# Interface mutations in a minibinder against an M20/M25/M40 family metallo-hydrolase

The starting design is a 65-residue minibinder that lays two helices and a loop against an M20/M25/M40 family metallo-hydrolase from Actinomycetes, possibly one domain of it. All structures and binding outcomes here are computed, not measured.

Target sequence: MNDPWDPVALLAEIAPIGVDTERGGWSRHAFDEHDDALRAWFVERASALGLEVEADRNGNVWAHWGRGPGTIAVGSHLDSVPGGGALDGPLGVVSALTAVARLKAEGAKPAAPIAVAVFAEEEGSRFGVACLGSKLMAGQIEPARAAALSGADGVCLADAARAHGIDPARFGRD

Starting design: MIETLKELLMEIAYEVFERFRDDDDDEIIEEIINSLRNEFVLDGDEPLYSEEEIEKFEERLRRSR

Folding the sequences together gives this model.
């Protein structure tokens, strides 16, 4: 049986999600149905690995191996530009999952807690501001301004977030 | 511990390169390098790897062809 934490196997699991037959490649935009499937996939895989999974107030997803001061947090994203490649974003996420799996299989006990993050709207393809989820977390964008950002379809971030159980009144530094 | 994690992540990226490469490996190399530069981040949007580290890794990918 193949290693379920092999990084290419993990990439193959998400390969069907968001295929862009017109441009080639993938189109996976913040809070669309493809992003929903990818976030659910991440939650399932991280949970199966024994990590504690949570979403923050800004829609970023965190998978924790332990908690406490000095946490080493590494992250990437799963959204894409229209017609994006297979690796831009997903490579970082699958690599982090594989790395944790290998450390656990070796019986490693990290000196500091480890967190794997999936940041919302890194590419800025839907709402026009790159790194939106991490900027909200760091306090680098005014929450009210972020909430009002609109995509080409006229849906603002506030409405998209509400549809996904994220309260835009809670956007902000975390 | 951060340096150990950085090395492991970079080795995993190399493994993916070897498994994904095809007739046009320049495109695969470019995508992996862009990921390391822009998408492997620490604590939000701070790059995990320096440009020097990325340049060394790119040289490694190109030598392995």
């Amino acid at each position: 049986m193949n290693d379920p934490w092999d990084p290419v196997a993990l990439l193959a699991e998400i390969a069907p999600i968001g295929v862009d037959t017109e441009r080639g490649g993938w189109s996976r935009h913040a809070f669309d149905e493809h992003d929903d499937a990818l976030r659910a996939w991440f939650v399932e895989r991280a949970s199966a690995l024994g990590l504690e999974v949570e979403a923050d107030r800004n829609g970023n997803v965190w998978a924790h191996w332990g908690r406490g001061p000095g946490t080493i947090a590494v992250g990437s994203h799963l959204d894409s530009v229209p017609g994006g490649g297979a690796l831009d974003g997903p490579l970082g996420v699958v690599s982090a999952l594989t790395a944790v799996a290998r450390l656990k299989a070796e019986g490693a006990k990290p000196a500091a807690p480890i967190a794997v993050a999936v940041f919302a709207e890194e590419e800025g393809s839907r709402f026009g501001v790159a790194c939106l989820g991490s900027k909200l977390m760091a306090g680098q964008i005014e929450p009210a301004r972020a909430a009002a950002l609109s995509g080409a379809d006229g849906v603002c971030l506030a409405d998209a977030a509400r549809a996904h159980g994220i309260d835009p009144a809670r956007f902000g530094r975390d | 511990m951060i340096e150990t994690l950085k090395e492991l992540l970079m080795e995993i990226a190399y493994e993916v390169f070897e498994r994904f490469r095809d007739d046009d490996d320049d495109e695969i190399i470019e995508e992996i390098i862009n990921s390391l530069r822009n998408e492997f981040v620490l604590d939000g949007d701070e790059p995990l790897y320096s440009e020097e580290e990325i340049e060394k890794f790119e040289e490694r990918l190109r030598r392995s062809r």

Binder helix 1 rests L8, L9, I12 and V16 on a largely nonpolar surface that includes target P7, L91, S95 and A99. Helix 2 meets the target loop around L87, and the following binder loop runs along the target strand from I72 to S76.

## The helices and the start of the loop

The first mutant combines L9→V and S35→P. Binder L9 packs against target S95 and A96, and S35 hydrogen-bonds to the target L87 backbone. Against the running best, here the starting design, the variant loses on predicted affinity. Both new residues only graze the target. Valine may be too short, and proline probably distorts helix 2.

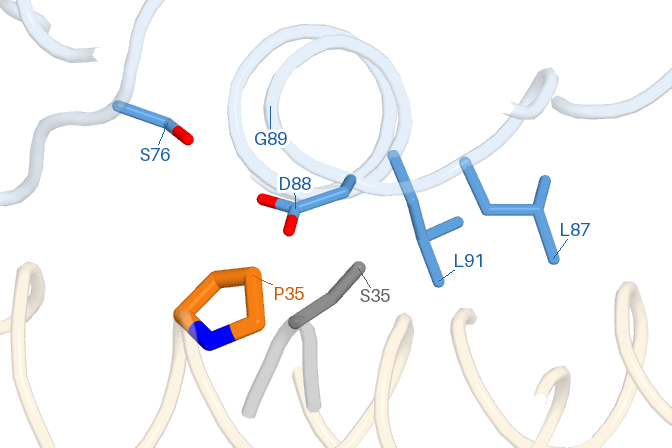
S35→P near target S76, L87, D88 and G89, with the old side chain gray, the new one orange and target residues blue. In every panel, a dashed line is a polar contact in that particular model; the text follows the consensus of the predictions, so the two can differ.

I2→V, I12→L and E31→Q alter contacts with target I72, the patch around target S95, and the target backbone at A86 to D88, respectively. Swapping them in is predicted to leave an equally good binder, and they are not kept. Most contacts survive, though L12 loses target P7 and Q31 the bond to target D88. Glutamine still bonds to target A86 and L87, suggesting that position 31 needs no charge.

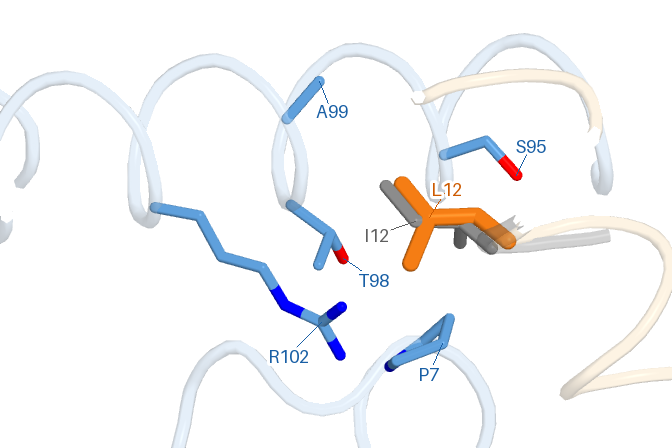
I12→L among target P7, S95, T98, A99 and R102.

M1→L, L5→G and A13→R come next. Binder M1 lies on target I72 and P110, L5 on target V74, and A13 near target L91. With these mutations, the modelled association seems to deteriorate. L1 shifts to target A111 and R13 reaches target L91, while G5 has no stable contact. Glycine may weaken helix 1, although its effect is not isolated.

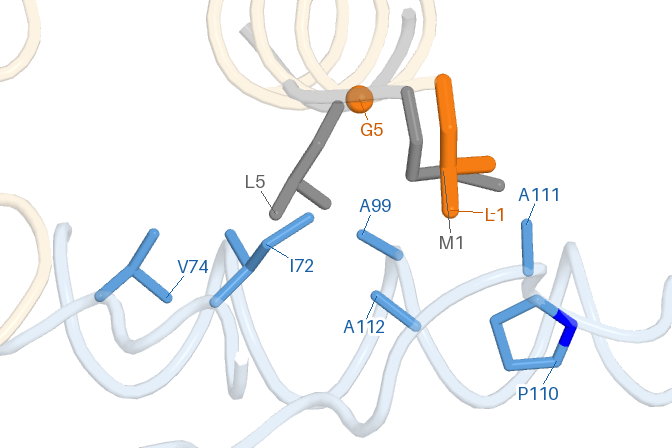
M1→L and L5→G with target I72, V74, P110 and A111.

I2→V, at target I72, is then paired with E39→N. Binder E39 hydrogen-bonds to target S76 and H77 but sits near the acidic target residues D88, E122 and E123. The computed effect on binding is neutral. V2 keeps its contact, and N39 moves to target V74 and G75, so relief of repulsion may offset the lost bonds.

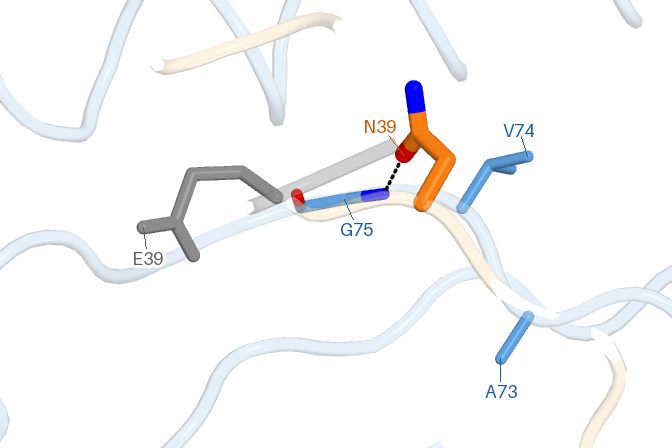
E39→N beside target A73, V74 and G75, with the old binder laid onto the new pose.

Another mutant carries I32→V, F40→L and G44→L. Binder I32 contacts target L87 and L91, F40 covers target L91, G92 and S95, and G44 skims target F119 and M137. Introducing them gives no shift in predicted binding. V32 loses target L87, L40 pairs with the target G75 backbone, and L44 reaches target W62, F119 and M137. The loop apparently trades one set of contacts for another.

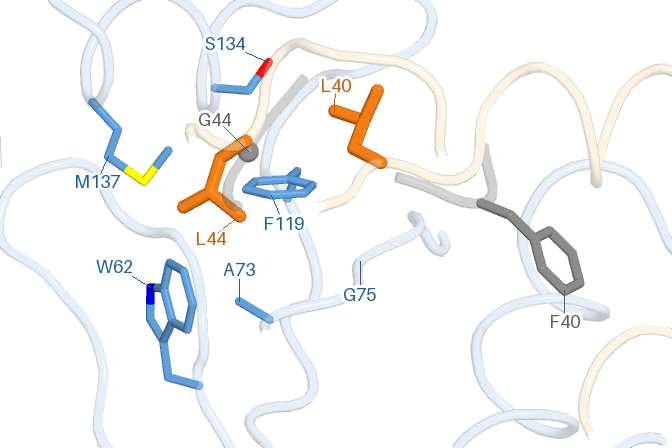
F40→L and G44→L with target W62, G75, F119 and M137, the old binder overlaid on the new pose.

A13→T, D45→A and L48→M affect light contacts with target L91, S95 and Q140, and the packing of L48 on target V74. Binding-wise, the variant is predicted to be unchanged, so the starting design remains the running best. T13 stays marginal, A45 has no lasting contact, and M48 still covers target V74, probably standing in for leucine.

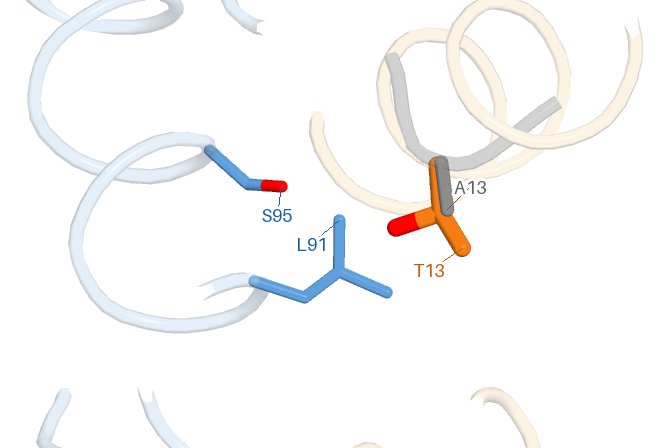
A13→T next to target L91 and S95.

## The end of helix 2 and its neighbours

N38→S and F40→Y change a residue that brushes target E122 and one that covers target L91, G92 and S95. This variant wins on predicted affinity and becomes the running best. S38 hydrogen-bonds to target H77, while Y40 pairs with the target G75 backbone, packs on target F119 and bonds to target E122. Binder E39 leaves target H77 for G92. Since L40 made a similar shift without benefit, the added polar contacts may matter, but neither mutation is tested alone.

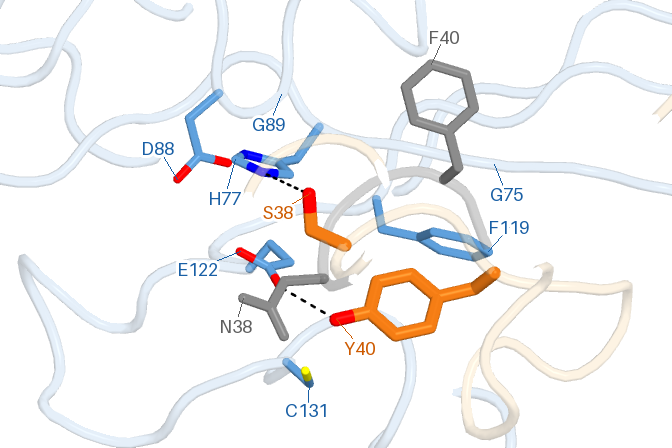
N38→S and F40→Y with target G75, H77, F119 and E122, the old binder overlaid on the new pose.

On this background come E15→Q, I32→V and E39→V. Binder E15 forms a salt bridge with target R102, I32 contacts target L87 and L91, and E39 rests on target G92. Swapping them in is expected to leave a weaker binder. Q15 makes only a hydrogen bond, V32 loses target L87, and V39 scarcely reaches the target. V32 was tolerated earlier, which points to the lost charge pair or the branched residue at 39.

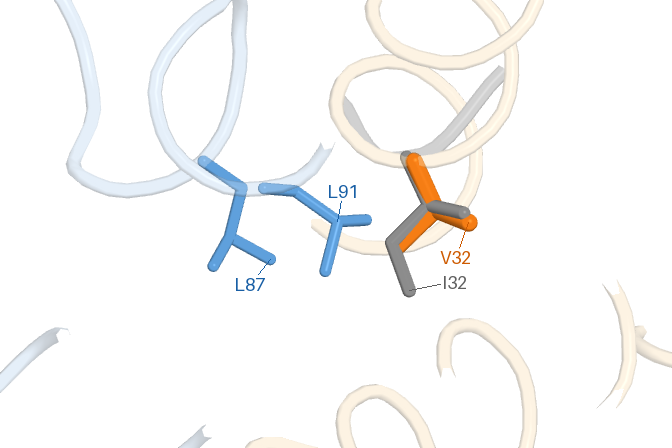
I32→V beside target L87 and L91.

F20→I, S35→Y and L48→A follow. Binder F20 covers target V8, L11 and L87, S35 bonds to the target backbone at L87 and G89, and L48 sits on target V74. The modelled association seems to deteriorate. I20 retains only target L87, Y35 exchanges its bonds for packing on target L91 and G92, and A48 loses contact. Tyrosine may be too bulky here, and alanine too small.

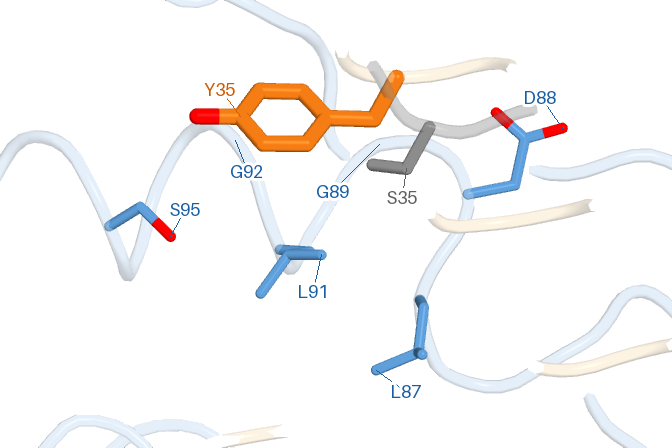
S35→Y against target L87, D88, G89, L91 and G92.

R19→A, E39→K and D45→E replace residues that respectively form a salt bridge with target D6, touch target G92 and bond to target Q140. The predicted effect on binding is negative. K39 gains salt bridges to target D88, E122 and E123, but A19 keeps only target V8 and E45 disengages. The new charge pairs apparently do not repay losses such as the bridge to target D6.

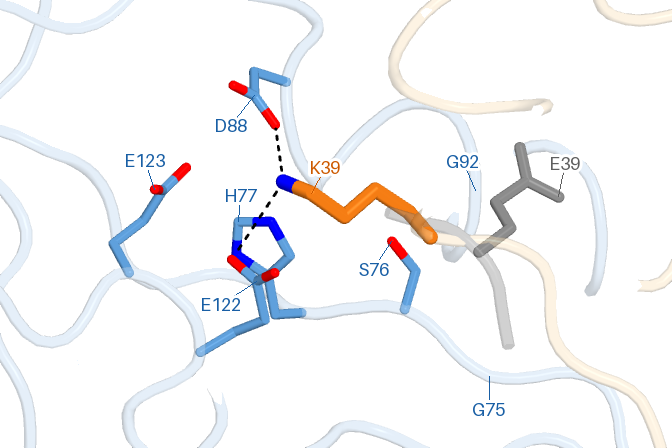
E39→K near target H77, D88, E122 and E123.

S35→A and E39→M alter the serine bonded to target L87 and G89 and the glutamate on target G92. Introducing them gives no shift in computed binding, and neither is kept. A35 packs on target L91 without those bonds, and M39 stays on target G92. Small size may therefore matter more than hydrogen bonding at position 35.

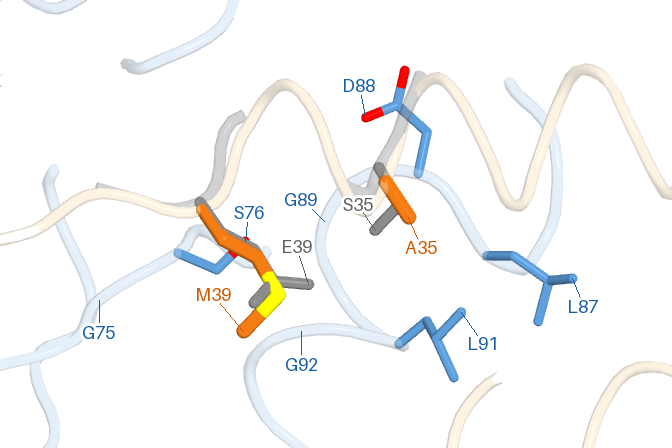
S35→A and E39→M with target L87, G89, L91 and G92.

E31→M, L42→V and L48→K are then combined. Binder E31 bonds to the target backbone from G85 to L87, L42 pairs with the target A73 backbone, and L48 covers target V74. Binding-wise, the variant is predicted to be greatly impaired. V42 adds packing, but M31 loses the hydrogen bonds, K48 brings a charge beside nonpolar target V74, and Y40 leaves target E122. These changes plausibly outweigh the gain.

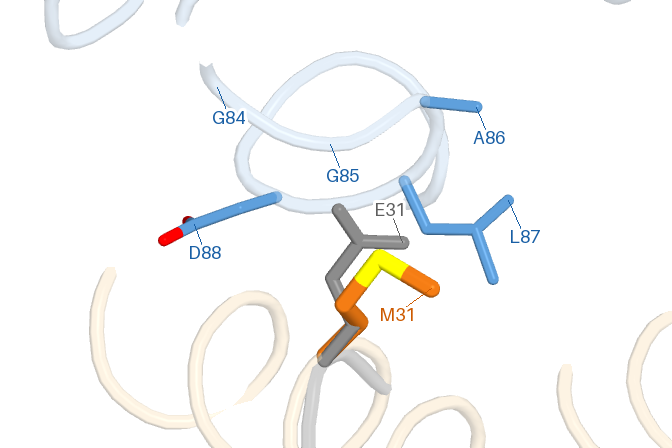
E31→M along the target loop from G84 to D88.

E31→M recurs with F20→Y and G44→F. Besides the backbone bonds of E31, this involves F20 on target V8, L11 and L87, and a bond from the G44 backbone to target S134. Against the running best, the variant loses on predicted affinity. Y20 preserves its packing, M31 again makes no hydrogen bonds, and F44 finds no stable partner. The repeat suggests, without proving, that position 31 needs a polar group.

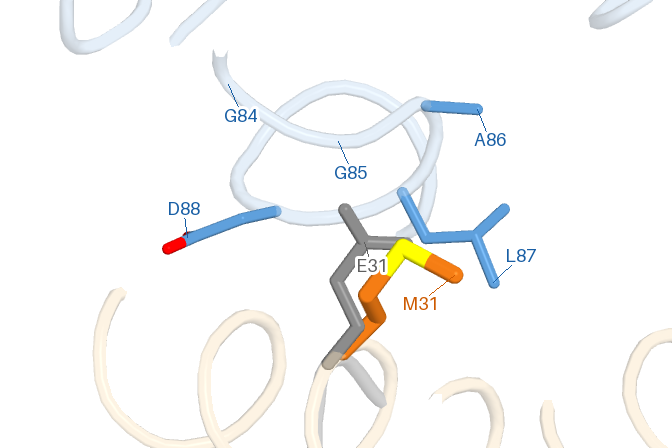
E31→M beside target G85, A86 and L87.

## The loop along the target strand and the helical face

F20→R, L42→V and D43→N change the ring on target V8, L11 and L87, the residue paired with target A73, and one that skims target S134, M137 and A138. Swapping them in is predicted to leave a stronger binder, and all are carried forward. R20 only brushes target L87, V42 keeps the backbone pairing, N43 stays peripheral, and binder V16 gains target L11. The contacts do not readily explain the improvement.

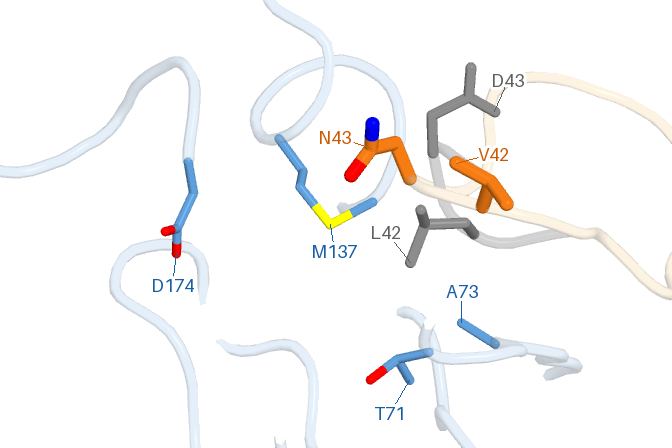
L42→V and D43→N with target T71, A73, M137 and D174.

E39→T and G44→M replace a residue on target G92 and one lying lightly against target F119, S134 and M137. With this pair, the modelled association seems to deteriorate. M44 packs on target F119, while T39 makes only glancing contact. As with valine, branching close to the backbone may suit position 39 poorly.

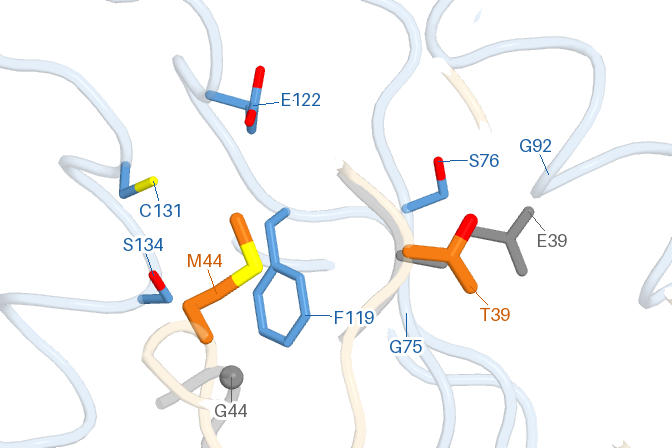
E39→T and G44→M near target G75, G92, F119 and S134.

E15→A, G44→I and L48→W involve the salt bridge to target R102, the same lightly engaged glycine, and the leucine on target V74. The predicted effect on binding is strongly negative. A15 and I44 hold no contacts, and although W48 spans target I72 and V74, V42 loses its backbone bond to target A73. The missing salt bridge and a crowded loop are both plausible causes.

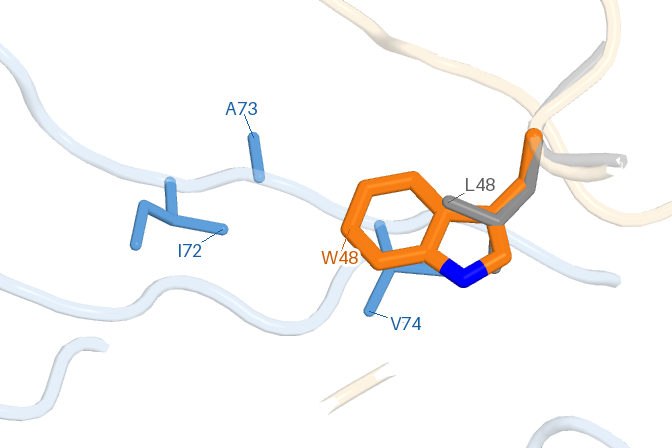
L48→W over target I72, A73 and V74.

I12→V and S38→L change the isoleucine among target P7, S95, T98 and A99 and the serine bonded to target H77. Introducing them gives a large decline in predicted binding. V12 no longer reaches target A99, and L38 gives up the bond to lie on target E122, which Y40 leaves. Thinner packing and disrupted polar contacts may both contribute.

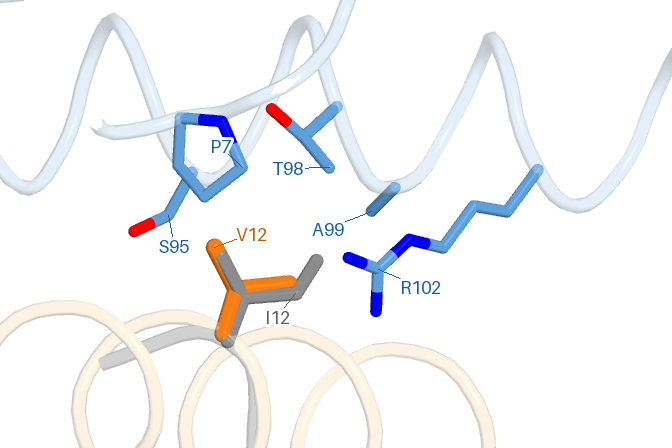
I12→V among target P7, S95, T98 and A99.

L5→I, N34→Q and V41→D come together. Binder L5 packs on target V74, while N34 and V41 graze target D88 and A73, respectively. Binding-wise, the variant is predicted to be improved, and it becomes the running best. The new residues make only slight contact, I5 now with target L103 and I114. Binder V42 gains packing on target W62, A73 and V74 as Y40 leaves target E122, so the benefit may come indirectly from a better seated loop.

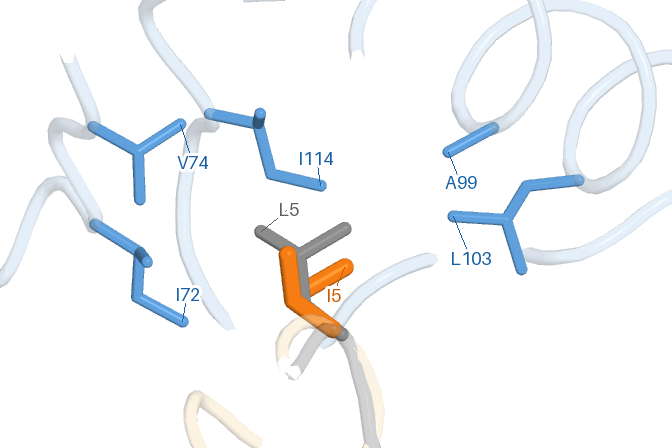
L5→I with target I72, V74, L103 and I114.

M10→L, I28→L and D45→G alter a residue without steady contact, one at the edge of target L87, and one bonded to target Q140. Against the running best, the variant ties on predicted affinity and is not kept. L10 and L28 remain peripheral and G45 loses the bond, which therefore appears dispensable.

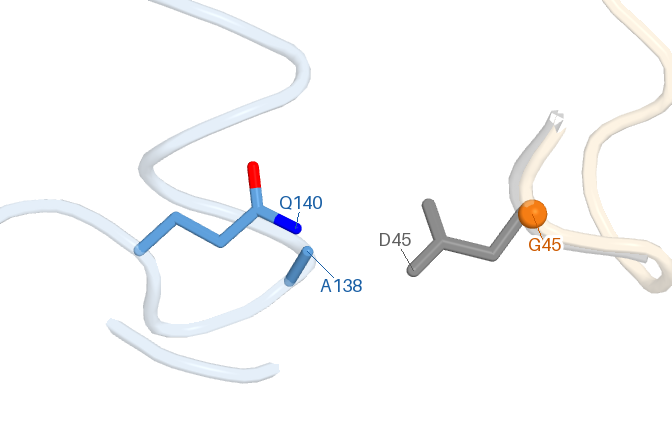
D45→G near target A138 and Q140.

## The whole interface

The best design carries L5→I, F20→R, N34→Q, N38→S, F40→Y, V41→D, L42→V and D43→N. It is predicted to bind far better than the starting design, and its interface is modelled with confidence.

Final design: MIETIKELLMEIAYEVFERRRDDDDDEIIEEIIQSLRSEYDVNGDEPLYSEEEIEKFEERLRRSR

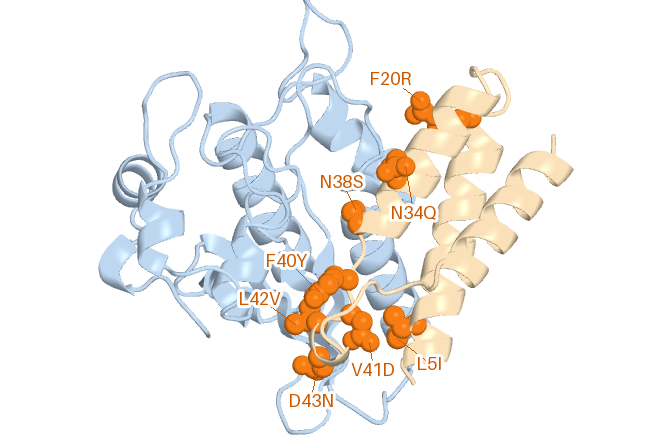
The final complex, with the target pale blue, the binder pale orange and side chains that differ from the start as orange spheres.

The predictions favor a nonpolar face on binder helix 1, built from L8, L9, V16 and isoleucine or leucine at 12, with E15 and R19 pairing with target R102 and D6. On helix 2 they favor glutamate or glutamine at 31 for the target backbone, a small residue at 35, and serine at 38 for target H77. In the loop, Y40 and V42 pair with the target backbone at G75 and A73 and pack around target F119, while leucine or methionine at 48 covers target V74.

Designs predicted to bind less well include those with glycine at 5, lost charges at 15 or 19, valine at 9 or 12, methionine at 31, proline or tyrosine at 35, or leucine at 38. The same holds for valine, threonine or lysine at 39 and alanine, lysine or tryptophan at 48, and no mutant that enlarges G44 improves. Because every mutant combines mutations, these preferences for single positions remain inferences.